Designing a minibinder against ribonuclease P protein

The target is the protein component of ribonuclease P from Mariniphaga, an enzyme that processes precursor tRNA.

Target sequence: MDKLFSEGETFLFYPLKVVHTEISFQEPFLAKVGFAVSKKLFKRAVRRNLIKRRMREAYRLNKHLLTPDELSTKKAIFFIYVSKEVLSFKTIEKAMKKSLSSLAESINSVP

Starting binder, 69 residues: SSSTNFVFFDFDGGNPSDSEKKEGLEIFVKLLGYLLKDLAEEMSDEEKKEIEDLYEEAKEALEEYEKQQ

Folding the sequences together gives this model.
């Protein structure tokens, strides 16, 4: 039976926990990216939406760190916010840059 | 807006369709289930609870999408 996941990895660049795996897509895209902020961490939707917007914008501005050639395999990438504080865009963006650089290294690191 | 916990889009950062959002939730639910099943012993109690909470929230969001189909 085909698995949707061949391997999964997690890593942390506070406040972002990154979970990613190789999967089969039925669509032509190289990756699917998601952002999650738990209701247990922030009960107000306004705060969760603000944090998601900051993560999405940080990703949008820095996704160039992942090139199409480096994402030749199909990937699912999820950014999970794990701080109890509503952190600034600058702080979130710094973690996003580190996360994307680490993802790029992980994808291309074959000894 | 039936769920405020999750936003999914392709690599290019485009706005996803409703079917793309549902597919992303399906993938996320399966990935979280995998982590809890196969990697749980490598997690702290706090990390495990974070993943469990998200898992339940993602399943609820997916069920809500299916009711709207």

The site centres on the target's sheet: an edge strand from Val33 to Val37, a hydrophobic face around Phe78 and Ile80, and basic neighbours including Lys52 and Arg56. The binder pairs a strand with that edge and lays two helices alongside. Every structure and outcome here is a computer prediction, untested by experiment. Each round makes replacements in the parent sequence, the best binder so far.

1. Q: What does F6L+D53K do? A: It is predicted to destabilize the complex severely. In the parent, Phe6 in the opening loop rests on target Ala36, and Asp53 in the second helix lies against target Lys40. A lysine there might repel Lys40, but no reliable binding arrangement emerges, so neither replacement can be singled out.

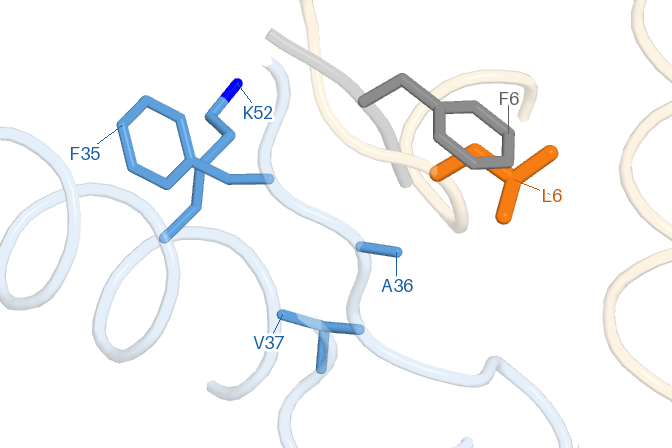
F6L near target Phe35, Ala36, Val37 and Lys52, with the old side chain gray, the new one orange and target residues blue. Only one of the repeated predictions is pictured each time, with dashes for its possible hydrogen bonds; the discussion ignores those that don't recur across predictions.

2. Q: How does F6I+F9S fare? A: Predicted binding is reduced. Ile6 still touches target Ala36. On the binder's strand, Ser9 keeps the backbone hydrogen bond to target Val33 but loses the ring's packing against Val33, Phe35, Arg56 and Tyr59. That loss is the likelier cause, though it is not isolated.

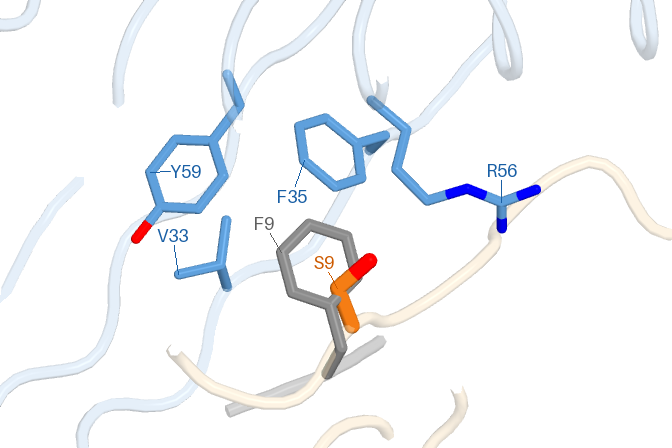
F9S beside target Val33, Phe35, Arg56 and Tyr59.

3. Q: What about V7D, on the strand? A: Predicted binding is improved, and this becomes the parent sequence. Like valine, Asp7 pairs with the backbone of target Phe35 and packs against Phe35 and Lys52. It adds a salt bridge to Lys52, so in this pose the gain plausibly comes from complementary charge.

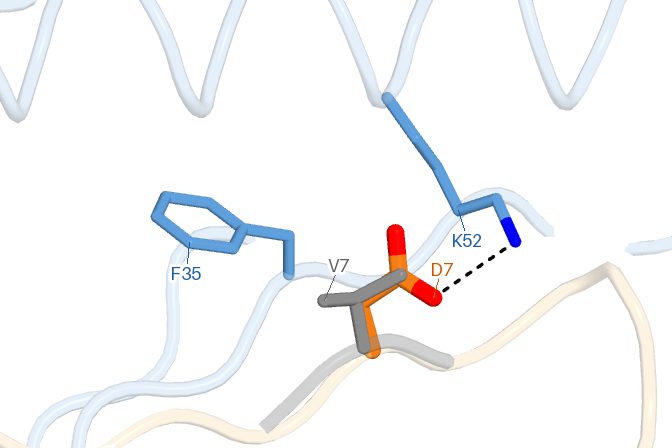
V7D with target Phe35 and Lys52.

4. Q: What follows from the helical replacements I27V+L32A+E57V? A: The calculation strongly disfavors them. In the parent, Ile27 packs against target Ile23 and Phe78, Leu32 has no lasting target contact, and Glu57 hydrogen-bonds to target Ser38 and the Lys39 backbone. Smaller side chains could loosen packing, and valine cannot make those bonds, but without a dependable pose the cause stays open.

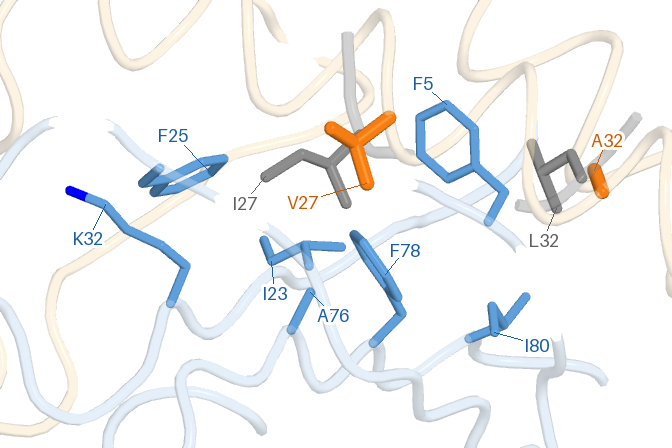
I27V+L32A, shown with target Ile23, Phe25, Phe78 and Ile80.

5. Q: And F6M alone? A: Predicted binding is essentially unchanged, so the parent stays. Met6 covers target Ala36 as phenylalanine does, although binder Asp7 loses its packing on target Phe35. A flexible hydrophobic chain apparently serves about as well as a ring here.

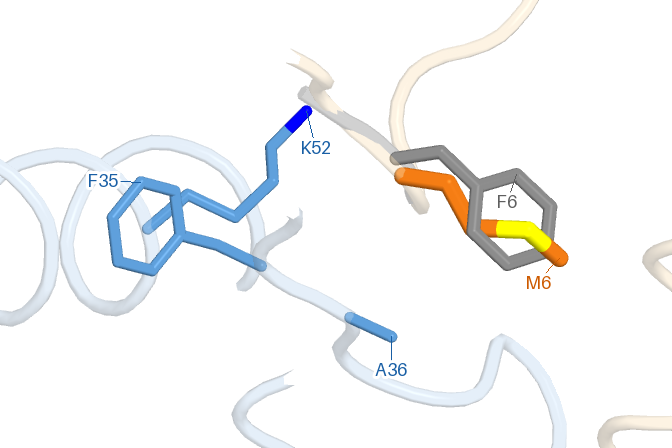
F6M near target Phe35, Ala36 and Lys52.

6. Q: Where does F9Y+G13T+F28I lead? A: This design is expected to be a much weaker binder. Tyr9 keeps target Val33 and Arg56 but loses Phe35, while Thr13 makes no lasting contact. In the first helix, Phe28 spans target Ala36, Phe78 and Ile80, whereas the shorter Ile28 reaches only Phe78. Thinner coverage may contribute, as may lost backbone hydrogen bonds from binder Phe11 and Asp12.

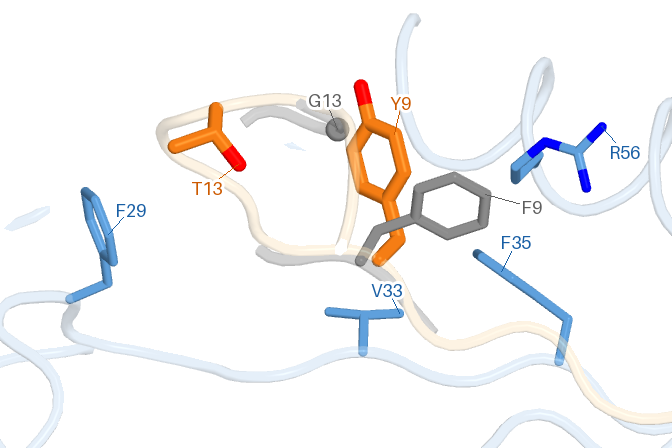
F9Y+G13T with target Phe29, Val33, Phe35 and Arg56.

7. Q: How does T4V+L35I+L54E compare with the parent? A: Predicted binding is sharply reduced. Val4 lacks the hydroxyl of threonine and loses the hydrogen bond to target Arg48. Ile35 still touches target Val19. Glu54 gains a hydrogen bond to the target's Ser38 backbone but puts a charge against hydrophobic Ile80. Shedding water from that carboxylate could be costly, though the effects cannot be separated.

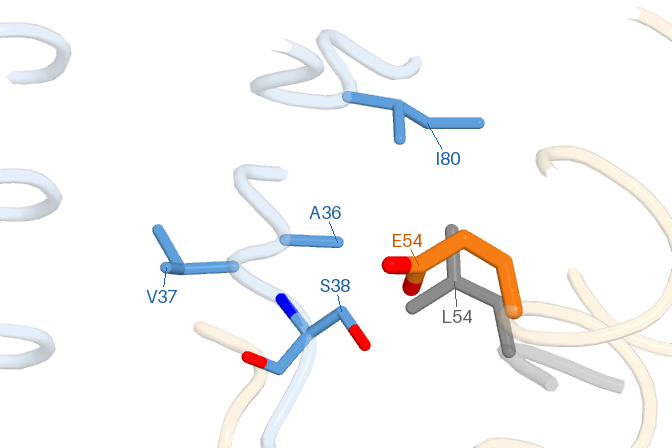
L54E beside target Ala36, Val37, Ser38 and Ile80.

8. Q: What happens with the strand replacements F8E+F9M? A: They are predicted to destabilize the complex. Phe8 lies on target Gly34 and Phe78, whereas Glu8 only grazes Phe35 and Lys52. Met9 packs on target Phe35 and Phe78 but gives up backbone pairing with Val33. The strand seems less well seated.

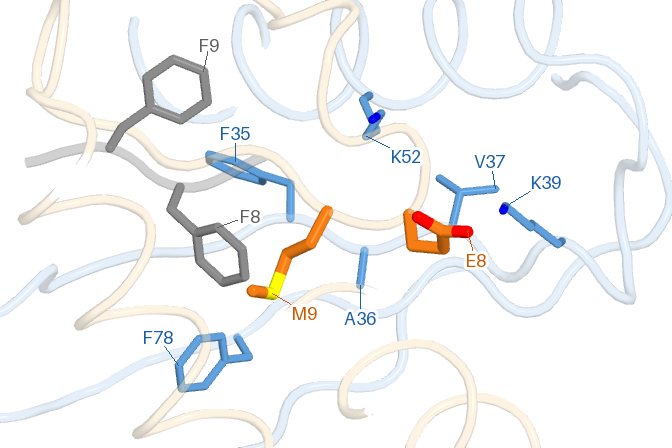
F8E+F9M, with the old binder overlaid on the new pose, near target Phe35, Lys52 and Phe78.

9. Q: What is the effect of F8Y+E20M? A: Predicted binding is reduced. Tyr8 retains target Phe78 and trades Gly34 for Lys32 and Val33. Position 20, in the first helix, makes no lasting contact before or after. Binder Thr4 and Asp7 lose some packing, but the contacts offer no clear explanation.

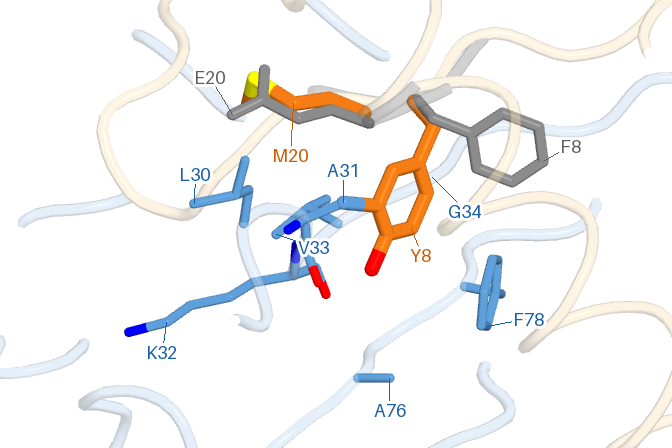
F8Y+E20M near target Lys32, Val33, Gly34 and Phe78.

10. Q: What does F11Y do, just beyond the strand? A: Predicted binding is about the same, and the parent is retained. Tyr11 keeps the backbone pairing with target Ala31 and the packing on Leu71, but loses contact with Tyr59. The added hydroxyl finds no evident partner.

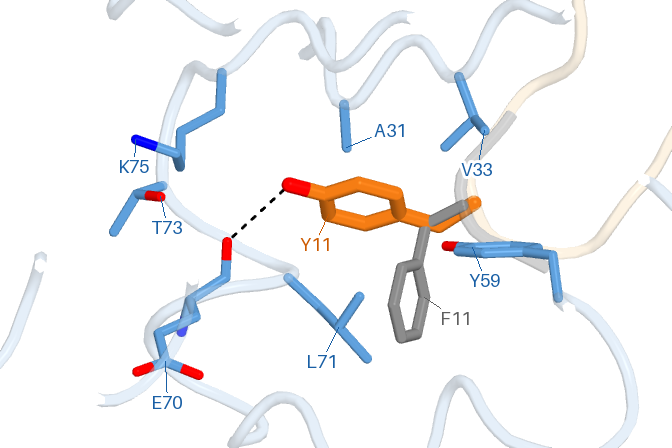
F11Y with target Ala31, Tyr59 and Leu71.

11. Q: How does F9Y+G24M turn out? A: It is expected to be a stronger binder and becomes the parent sequence. Tyr9 reproduces phenylalanine's contacts. In the first helix, Gly24 only brushes the target, while Met24 packs against its Lys32, Val33, Ala76 and Phe78. Binder Glu20 also gains a salt bridge to target Lys32. Filling empty space with methionine probably helps, although it is not tested alone.

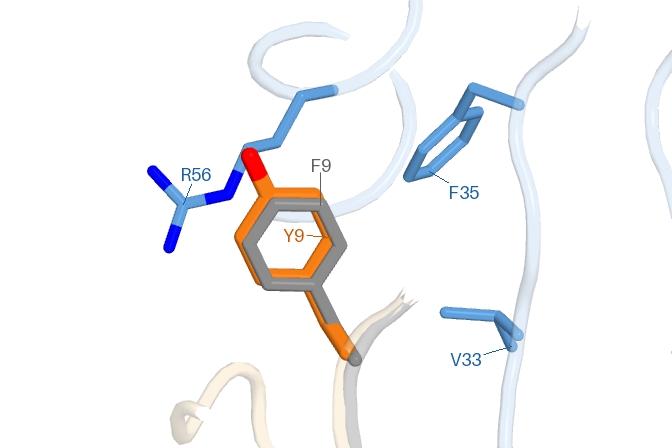
F9Y beside target Val33, Phe35 and Arg56.

12. Q: What comes of T4S+F8E+F28Y? A: The calculation disfavors it by a wide margin. Ser4 loses its backbone hydrogen bond to target Lys52, while Tyr28 preserves phenylalanine's contacts. Glu8 leaves target Gly34 and Phe78, pairing with the Phe35 backbone and forming a salt bridge to Arg56. The pose shifts, and binder Asp7 and Tyr9 lose their strand pairing, which the new bonds apparently cannot offset.

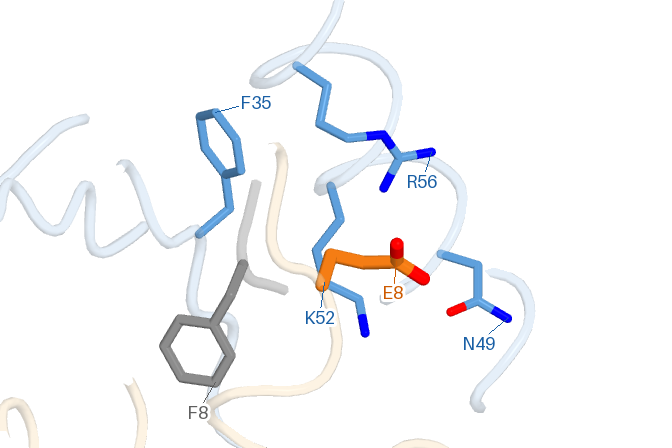
F8E, with the old binder overlaid on the new pose, near target Phe35, Lys52 and Arg56.

13. Q: What about N5D+A58V? A: Predicted binding is reduced. In the opening loop, Asp5 stays against target Lys39 and gains a salt bridge to Arg48, but loses the backbone pairing with Val37. Position 58 remains off the interface. The exchange of bonds may be a poor one, or valine may suit the helix less than alanine.

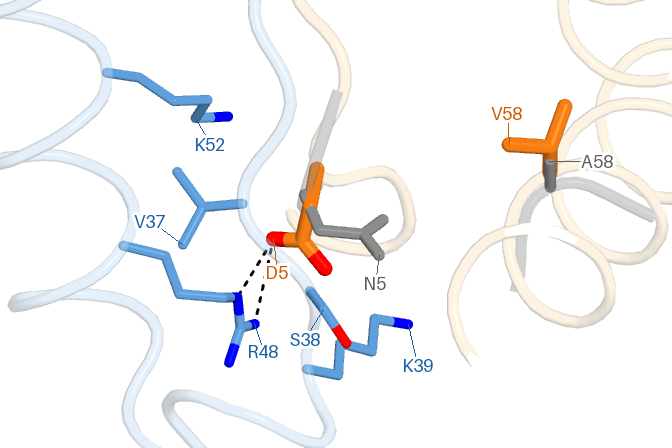
N5D+A58V with target Val37, Lys39 and Arg48.

14. Q: And F8D by itself? A: It is predicted to destabilize the complex greatly. Asp8 abandons target Gly34 and Phe78 for a salt bridge with Arg56, and binder Phe11 loses its backbone hydrogen bonds to target Ala31 and Tyr59. This single replacement suggests that charge is a poor substitute for the ring, consistent with both Glu8 designs.

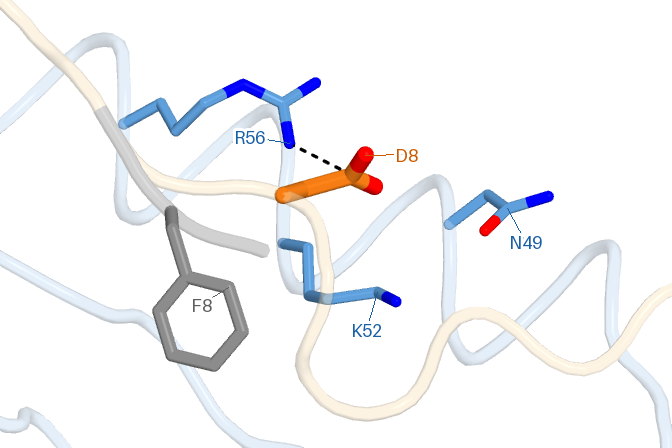
F8D, with the old binder overlaid on the new pose, near target Asn49, Lys52 and Arg56.

15. Q: What does D7I+Y9F+E50A bring? A: Predicted binding is improved, giving a new parent sequence. The strand pairing slips by one residue: binder Phe6 now pairs with target Val37, and Phe8 with Phe35. Ile7 gives up the salt bridge to target Lys52 and packs on Gly34, Ala36 and Phe78, while Phe9 makes only glancing contact. Ala50 touches target Val82, as glutamate did. Isoleucine plausibly suits the hydrophobic face it now meets, but no replacement can claim sole credit.

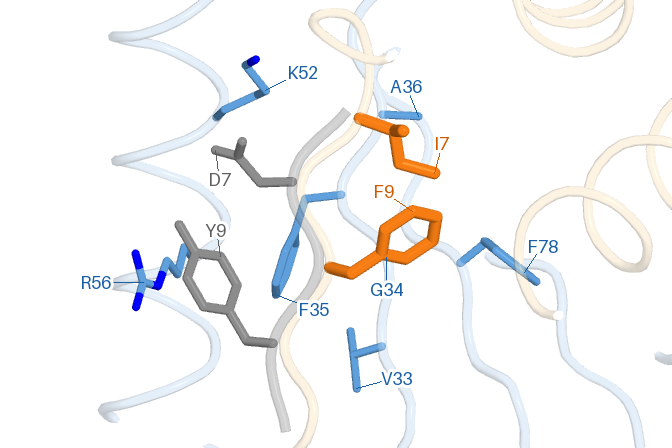
D7I+Y9F with target Gly34, Phe35, Ala36, Lys52 and Phe78.

16. Q: How does F8Y+E57R fare? A: Predicted binding is roughly unchanged, so the parent stands. Tyr8 keeps its pairing with target Phe35 and its packing on Arg56, adding a hydrogen bond to the latter. Arg57 loses glutamate's hydrogen bonds to the target's Ser38–Lys40 loop and brings positive charge near Lys39. A gain and a loss may cancel.

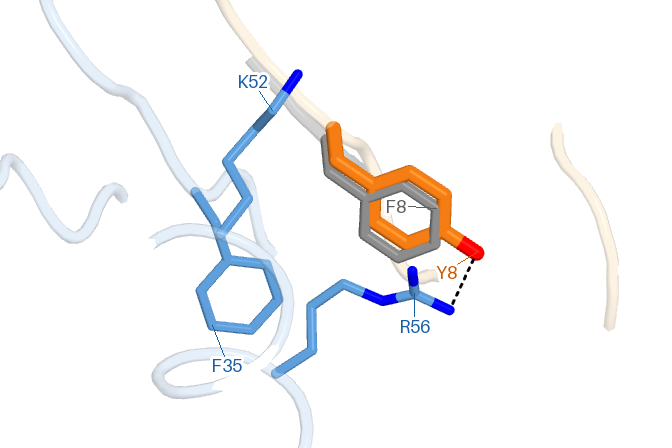
F8Y beside target Phe35, Lys52 and Arg56.

The best design comes from round 15. It differs from the start by V7I+G24M+E50A and is expected to be a much stronger binder, with a confidently predicted interface.

Final sequence: SSSTNFIFFDFDGGNPSDSEKKEMLEIFVKLLGYLLKDLAEEMSDEEKKAIEDLYEEAKEALEEYEKQQ

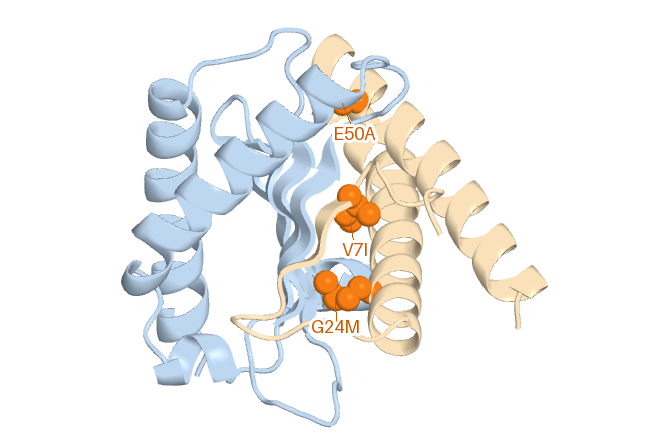
The final complex, with the target pale blue, the binder pale orange and side chains that differ from the start as orange spheres.

What does this target want? The predictions favor a strand paired with its Val33–Val37 edge, finally through binder positions 6, 8 and 10, and hydrophobic cover around target Phe78 from Ile7, Met24, Ile27, Phe28 and Leu31. They favor an aromatic ring at binder position 8, while the best side chain at 7 seems to depend on the pairing: acidic facing target Lys52, hydrophobic facing Phe78. In the second helix, the best design keeps Leu54 on target Ala36, Glu47 bridging to Lys17 and Glu57 bonded to the Ser38 loop, though none is tested alone.

The predictions argue against an acid at binder position 8 and, less certainly, against smaller side chains at 27 and 28 or a charge at 54. They disfavor designs that gain a salt bridge at the expense of packing and backbone pairing, unless the bridge is simply added to contacts that remain intact.